The target is an SCP2 domain-containing protein from Actinomycetes.

Target sequence: MEYLSEEFFAEFSRRGRKLAEQPGLSLVVQYLITEVPDGRADVHYYFDVRDGRIEHAVLGDAPQPDISIATTFADNLRILVGELAASEAFMSGRLRPSGNMAKLTAMMPLVQSTGYQQLVATMRGLCAIPA

Starting binder sequence: SKRTFKSFLEILLQLAEDADEAEKEGNKEEVKEAEKQFLKLIDMFKKIFPKLMTDDVKDILKEAAELFKKDLKELKKYLENVIKELEQ

Here is the predicted structure of the unmutated complex.
Amino acid sequence: MEYLSEEFFAEFSRRGRKLAEQPGLSLVVQYLITEVPDGRADVHYYFDVRDGRIEHAVLGDAPQPDISIATTFADNLRILVGELAASEAFMSGRLRPSGNMAKLTAMMPLVQSTGYQQLVATMRGLCAIPA
Amino acid sequence: SKRTFKSFLEILLQLAEDADEAEKEGNKEEVKEAEKQFLKLIDMFKKIFPKLMTDDVKDILKEAAELFKKDLKELKKYLENVIKELEQ
């Protein structure tokens, strides 16, 4: 499947619903992906997280996101391919958050979880990734 | 590296700014929650970037944690000054 396609997010959602439950970890996280190759438009998508599970991963804009995360296509791809850990990217400023900082910090254990890391690794294996 | 630590301090500064605003609004529970998250972020930085935990970095993060308890305005000023020093 193509990276950041509708099929990609549909599959991400199916697998995200199987993550371990984390009661009370509920938020909407908006992603803003810039510097997309070949002059393509920015990619917007969001995660609807409910009790630690990614209930929906959706192309487009959420009406009222709790946090927004800006990053580049290259850095987002590095996270997918395992070259950059998501938690490391947050701590080093490669993922630029805004909004509810308490909810951002509460999301860090999800991002570091083995289940989430395995989800990302599985999605990598299903994508046609250019060299 | 100095860039990585600077970026982390910028994250801490954002949380300090949110906490200061909550304190101005009288929201003591939000300030208390922000403190928990501030200390959690410091612990996570230590775990992710152990090679960056020099004596100077440890001293800065310790002072920042102490200032969070004492004076959020001074915390913001302190973090801004350290960030500025790291831009050299």

All structures and binding outcomes described here are predictions from modelled complexes, not measurements.

## Variant 1: positions 7 and 37

The variant carrying p.Ser7Leu and p.Gln37His is classified as affinity-reducing by prediction, relative to the starting design. Leucine replaces a small polar side chain in the binder's first helix, and histidine replaces an amide in its second. Neither design can be placed reliably on the target, so there are no dependable contacts to explain the difference. The starting design remains the running best.

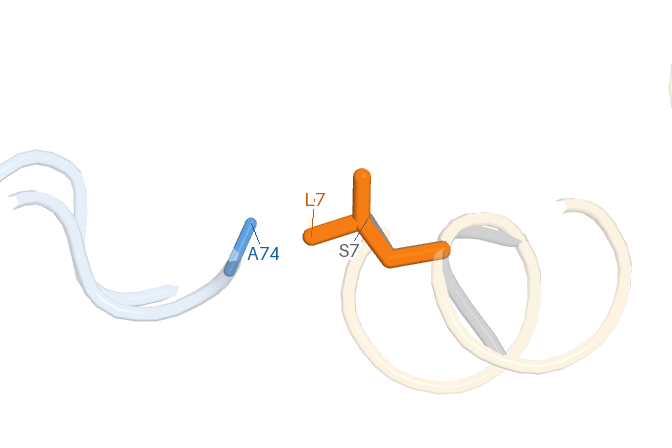
The p.Ser7Leu site near target Ala74, with the old binder laid onto the new pose, the old side chain in gray, the new one in orange and target residues in blue. These views use one predicted model apiece and draw its polar contacts as dashes; the text goes by what most predictions agree on, which may be fewer bonds.

## Variant 2: positions 11 and 14

Together, p.Ile11Val and p.Gln14Ile are expected to weaken binding. Both lie in the first helix, where one shortens a hydrophobic side chain and the other exchanges a hydrogen-bonding amide for a branched hydrocarbon. The binder's placement is still uncertain, leaving the loss unexplained, and neither change is kept.

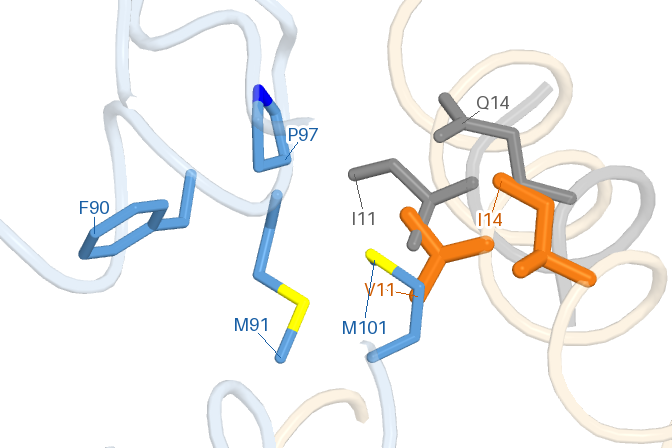
The p.Gln14Ile and p.Ile11Val sites with target Phe90, Met91, Pro97 and Met101.

## Variant 3: positions 15 and 18

Following p.Leu15Phe and p.Asp18Gln, the target is predicted to be bound far better than by the running best. The binder now adopts a well-defined position. In its first helix, Phe15 rests against target Met101, while Gln18 lies against the same methionine and forms hydrogen bonds to the backbone of target Gly99 and Met101.

An aromatic ring is a good partner for methionine's flexible, sulfur-containing side chain. Glutamine reaches farther than aspartate, carries no charge and can both donate and accept hydrogen bonds, which plausibly suits the exposed backbone where a target loop meets a helix. The share of each change is unknown, and both are carried forward.

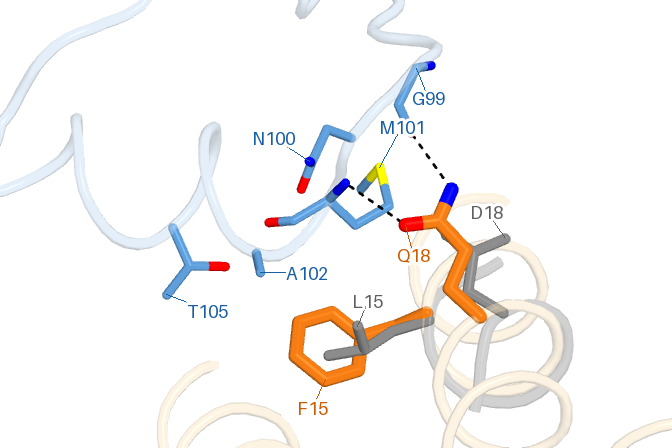
The p.Asp18Gln and p.Leu15Phe sites with target Gly99, Asn100, Met101, Ala102 and Thr105.

## Variant 4: position 11

The predicted effect of p.Ile11Leu is to boost binding. Ile11, in the binder's first helix, only grazes target Phe90, Pro97 and Met101. Leu11 keeps these light contacts and also brushes Met91 and Leu104. The two side chains are the same size, but leucine branches farther from the backbone, which may let it fit this hydrophobic patch more closely. It also generally favors helices more than isoleucine does. Leu11 joins the running best.

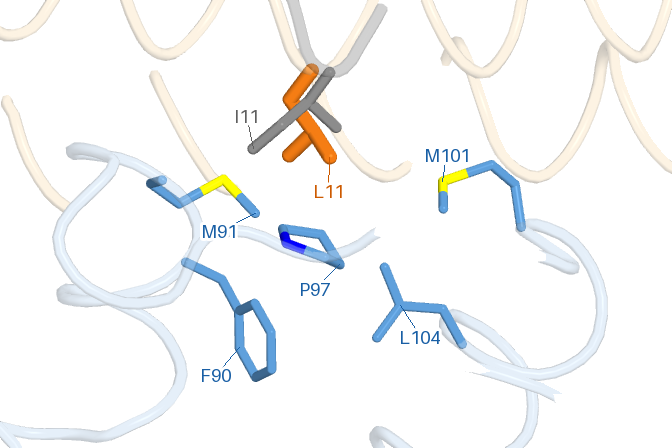
The p.Ile11Leu site with target Phe90, Met91, Pro97, Met101 and Leu104.

## Variant 5: positions 8 and 15

Modelling indicates that p.Phe8Asn with p.Phe15Met weakens the interface with the target. In the first helix, Asn8 still lies against target Met91, but offers it a small polar amide in place of an aromatic ring. Phe15 contacts target Met101 and Thr105 in the running best, whereas Met15 retains only Met101.

In the binder's second helix, Gln37 gains contact with target Ala102 and Ala106, and Lys40 with Thr105, but these additions evidently do not compensate. Poorer hydrophobic cover for Met91 is a plausible cause, although the two changes are not separated here. Neither is kept.

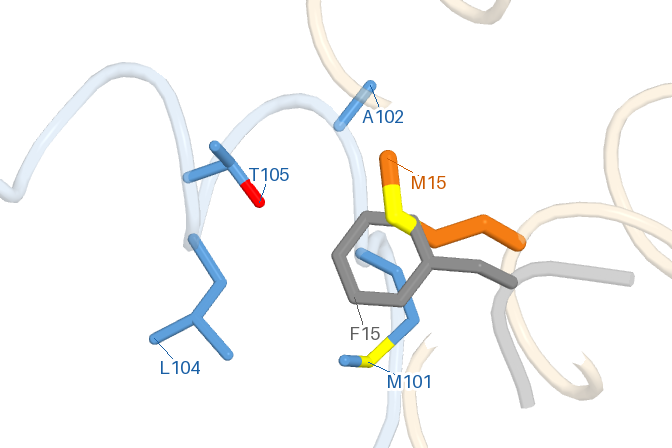
The p.Phe15Met site with target Met101, Ala102, Leu104 and Thr105.

## Variant 6: positions 7 and 18

The combination of p.Ser7Met and p.Gln18Tyr is predicted to be affinity-reducing. Binder Ser7 lightly touches target Met91, Ser92 and Gly93, and Met7 sits more firmly against the last two. Tyr18 lies against target Met101 and Ala102 but lacks the hydrogen bonds that Gln18 makes to the backbone of Gly99 and Met101. This suggests that added bulk is a poor exchange for those bonds, though Met7 may also contribute to the loss. The running best is unchanged.

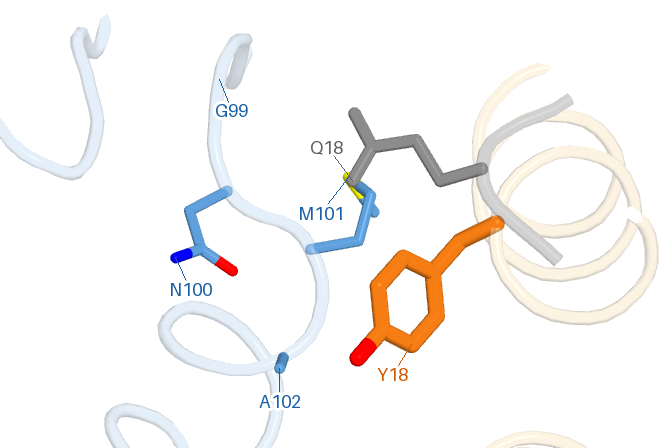
The p.Gln18Tyr site with target Gly99, Asn100, Met101 and Ala102.

## Variant 7: positions 48 and 49

The changes p.Ile48Leu and p.Phe49His are expected to weaken binding greatly. Position 48, at the end of the binder's second helix, shifts its contacts from target Ser87 and Glu88 to Glu88 and Met91. In the following loop, Phe49 lies against target Glu88 and Met91, whereas His49 only skims Met91 and Ser92. Histidine is smaller and more polar than phenylalanine, so reduced burial of Met91 is a likely factor, but this pair alone cannot establish that. Both changes are discarded.

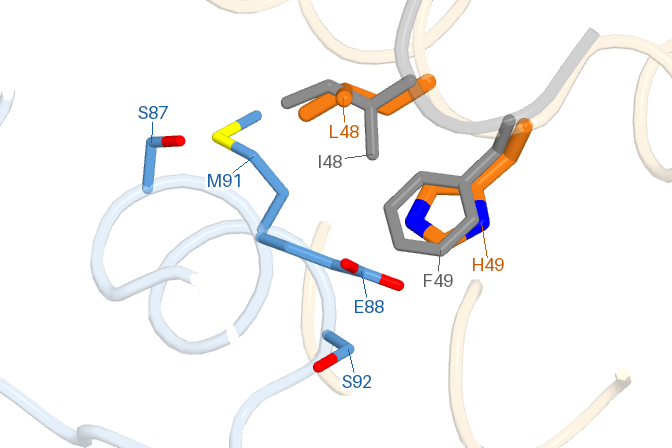
The p.Ile48Leu and p.Phe49His sites with target Ser87, Glu88, Met91 and Ser92.

## Variant 8: position 48

After p.Ile48Lys, the target is predicted to be bound about as well as by the running best. Lys48 gives up isoleucine's contacts with target Ser87 and Glu88 and leans on Met91, presumably through the hydrocarbon part of its side chain. No salt bridge to Glu88 appears, despite the opposite charges. Elsewhere, binder Gln18 loses its hydrogen bond to target Gly99 without an evident net cost. Position 48 appears tolerant, and Ile48 stays.

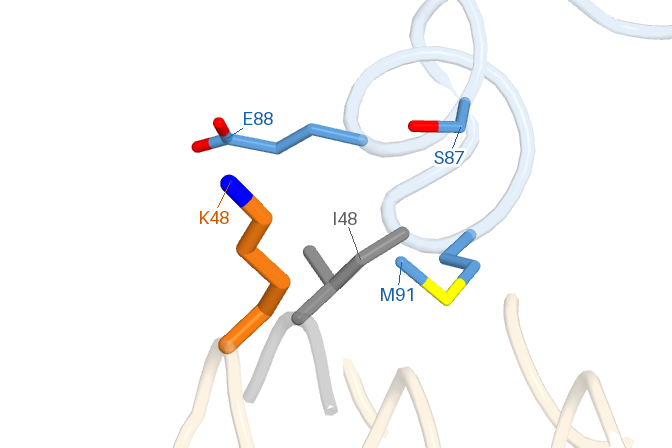
The p.Ile48Lys site with target Ser87, Glu88 and Met91.

## Variant 9: positions 15 and 48

In the model, the effect of p.Phe15Glu with p.Ile48Met is to reduce binding sharply. The binder no longer settles into a reliable position, so the contacts of Phe15 with target Met101 and Thr105, and of Ile48 with Ser87 and Glu88, have no dependable counterparts. Because position 48 accepts even lysine, suspicion falls mainly on Glu15, which would put a charge against the nonpolar side chain of Met101. That remains an inference, and neither change is retained.

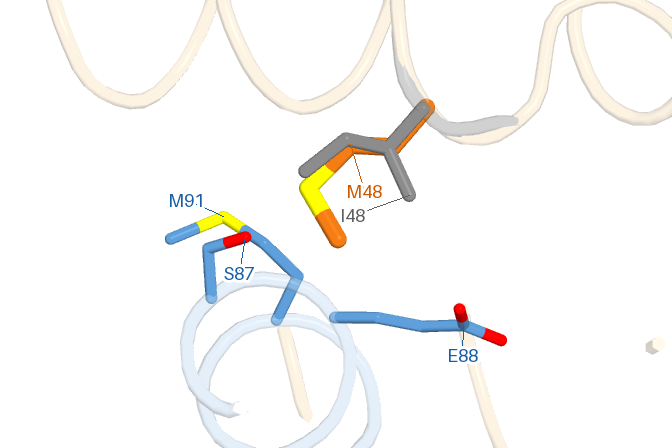
The p.Ile48Met site with target Ser87, Glu88 and Met91, with the variant laid onto the earlier design's pose.

## Variant 10: positions 8 and 18

The model suggests that p.Phe8Tyr and p.Gln18Glu together weaken the interface. Binder Tyr8 keeps the contact with target Met91 while adding a hydroxyl to the ring. Glu18 still lies against target Met101, but its backbone hydrogen bonds go to Met101 and Ala102 instead of Gly99 and Met101.

With so much preserved, the contacts do not clearly explain the loss. Glutamate cannot ordinarily donate hydrogen bonds as glutamine does, and stripping water from either its charge or the tyrosine hydroxyl could be costly. Phe8 and Gln18 remain.

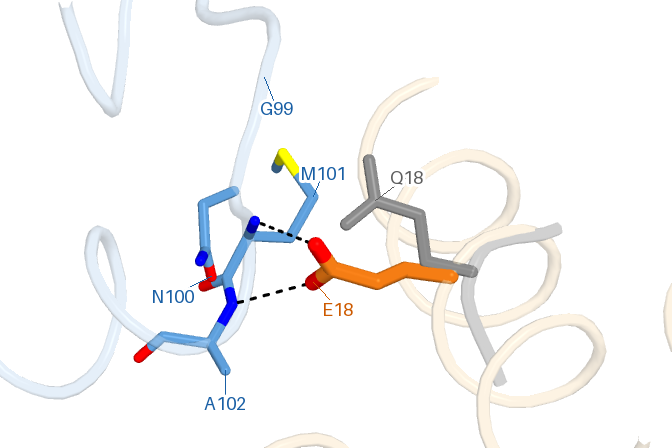
The p.Gln18Glu site with target Gly99, Asn100, Met101 and Ala102.

## Variant 11: position 49

On its own, p.Phe49Asn receives a predicted classification of affinity-reducing. The contacts of the binder's loop phenylalanine with target Glu88 and Met91 dwindle to a glancing touch between Asn49 and Met91. This single change supports the view that the large nonpolar ring is useful here, and makes His49 a credible contributor to the loss in variant 7. Phe49 is retained.

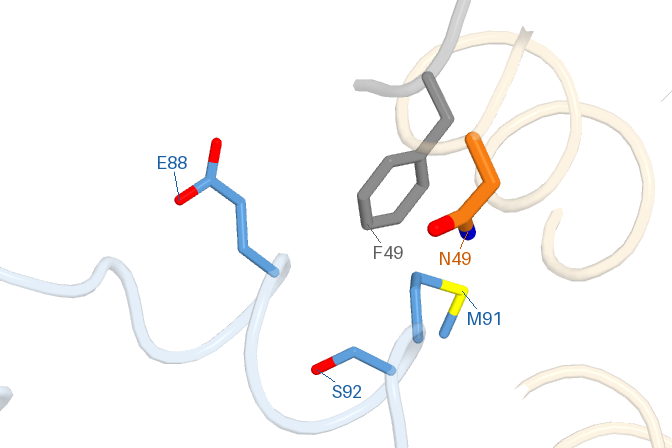
The p.Phe49Asn site with target Glu88, Met91 and Ser92.

## Variant 12: position 49

The change p.Phe49Glu is expected to weaken binding severely. Unlike phenylalanine, Glu49 makes no persistent contact with the target, and the neighboring binder residue Ile48 loses its contact with target Ser87. Glutamate removes the ring from Met91, as asparagine does, and also brings a negative charge near target Glu88. Repulsion between the two acids could explain why the penalty is larger. The change is not adopted.

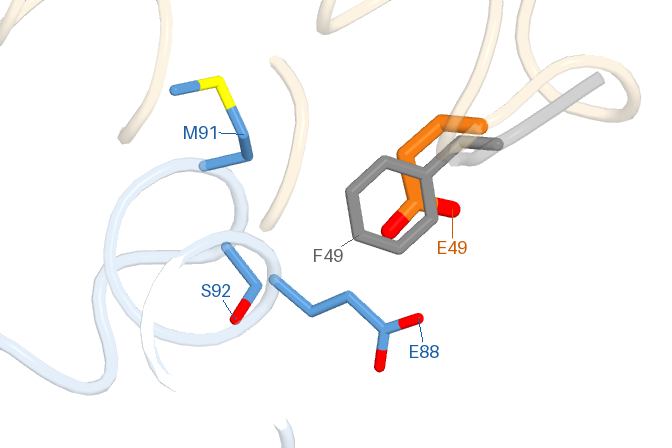
The p.Phe49Glu site with target Glu88, Met91 and Ser92.

## Variant 13: position 48

With p.Ile48Val, the target is expected to be bound about as well as by the running best. The shorter Val48 keeps the contact with target Glu88 and trades Ser87 for Met91. Since both valine and lysine leave predicted binding much as it was, this position seems to demand no precise shape, unlike its neighbor at 49. The running best keeps Ile48.

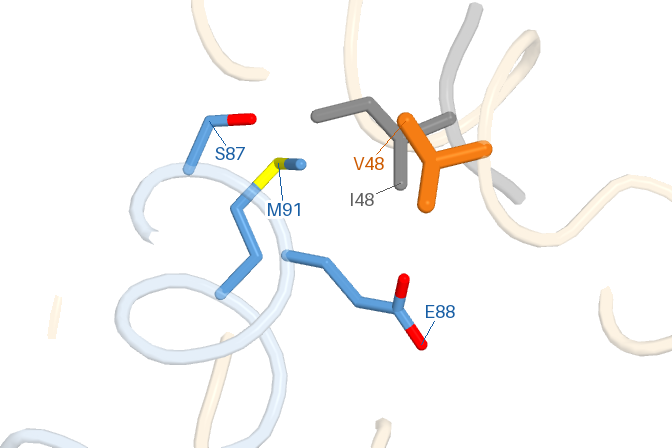
The p.Ile48Val site with target Ser87, Glu88 and Met91.

## Variant 14: positions 11 and 41

What p.Leu11Ile and p.Leu41Pro are predicted to do is reduce binding substantially. The first reverses the change from variant 4, and Ile11 brushes target Phe90 and Met101 while losing leucine's light contacts with Met91, Pro97 and Leu104. In the second helix, Leu41 rests on target Met91, whereas Pro41 meets Thr105.

Binder Lys40 and Met44 gain contacts with target Thr105 and Met108, respectively, which hints at a shifted helix. Proline lacks the backbone NH needed for helical hydrogen bonding, so distortion probably adds to the cost of reverting position 11. Neither change is carried forward.

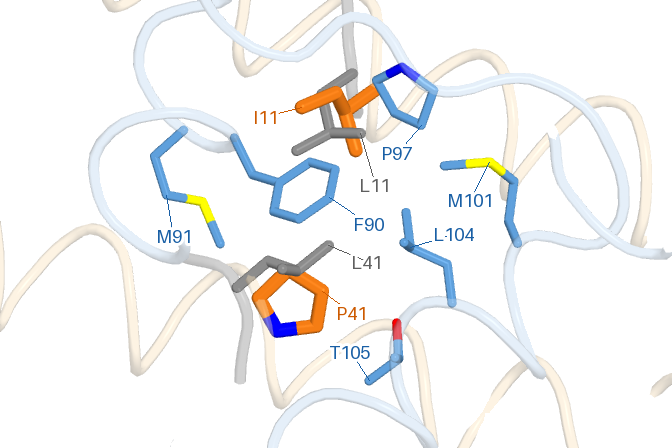
The p.Leu11Ile and p.Leu41Pro sites with target Phe90, Met91, Pro97, Met101, Leu104 and Thr105.

## Variant 15: positions 15 and 41

Modelling indicates that p.Phe15Met with p.Leu41Trp strengthens the interface with the target. Met15 again keeps target Met101 and loses Thr105. Where Leu41 reaches only target Met91, Trp41 spreads across Phe90, Met91, Leu104, Thr105 and Met108 and forms a hydrogen bond to Thr105. Its broad indole ring can span the hydrophobic surface between two target helices while offering an NH to a polar partner.

The binder's first helix also engages more closely. Phe8 gains a backbone-to-backbone hydrogen bond with target Met91, and Leu11 now presses against Phe90 and Met101, although Ile48 in the second helix loses Ser87. The contacts point to Trp41 as the likely source of the gain, but it is not tested alone. Both changes enter the running best.

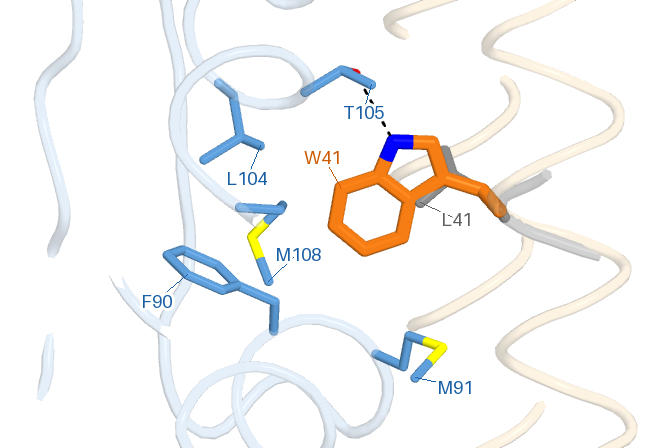
The p.Leu41Trp site with target Phe90, Met91, Leu104, Thr105 and Met108.

## Variant 16: position 15

The single change p.Met15Ile is predicted to be affinity-enhancing. Both residues lie against target Met101, so the contacts do not account for the improvement. Isoleucine is shorter and less flexible than methionine, and may provide a similar hydrophobic contact while giving up less freedom of motion. Ile15 is carried forward.

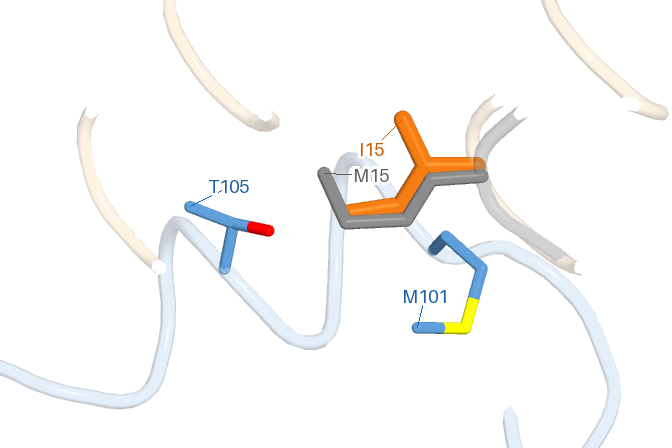
The p.Met15Ile site with target Met101 and Thr105.

## What the predictions favor

Variant 16 is the best design overall, with a confidently modelled interface and far better predicted binding than the start. It combines p.Ile11Leu, p.Leu15Ile, p.Asp18Gln and p.Leu41Trp.

Final binder sequence: SKRTFKSFLELLLQIAEQADEAEKEGNKEEVKEAEKQFLKWIDMFKKIFPKLMTDDVKDILKEAAELFKKDLKELKKYLENVIKELEQ

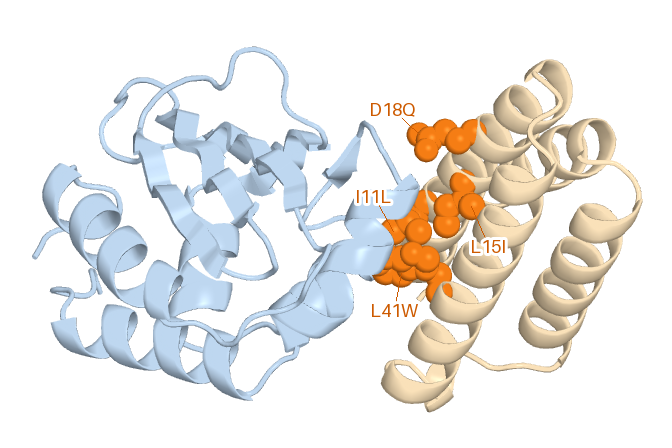
The whole final complex, with the target in pale blue, the binder in pale orange and the side chains that differ from the start as orange spheres.

The predictions favor hydrophobic cover for the target's Met91 and Met101. Binder Phe8, Trp41, Met44, Phe45, Ile48 and Phe49 surround Met91, while Leu11, Gln14, Ile15 and Gln18 gather around Met101. Position 41 appears to suit a large aromatic side chain that reaches from target Phe90 and Met91 to Leu104, Thr105 and Met108. Leucine is preferred to isoleucine at 11, and position 15 does well with nonpolar residues, isoleucine outperforming methionine alongside Trp41. Phenylalanine is the best residue tried at 49 and, less certainly, at 8. Position 48 accepts valine or lysine with little predicted effect.

Around this core, the favored design uses neutral polar side chains to bond with the target's backbone: Ser7 with Ser92, Gln14 with Pro97, and Gln18 with Gly99 and Met101. Binder Thr4 borders target Ser92, and Gln37 borders Ala102 and Thr105.

The predictions most clearly disfavor polar replacements for Phe49, especially an acid near target Glu88. Evidence from paired changes also argues against a charge at 15, proline at 41, and tyrosine or glutamate in place of Gln18.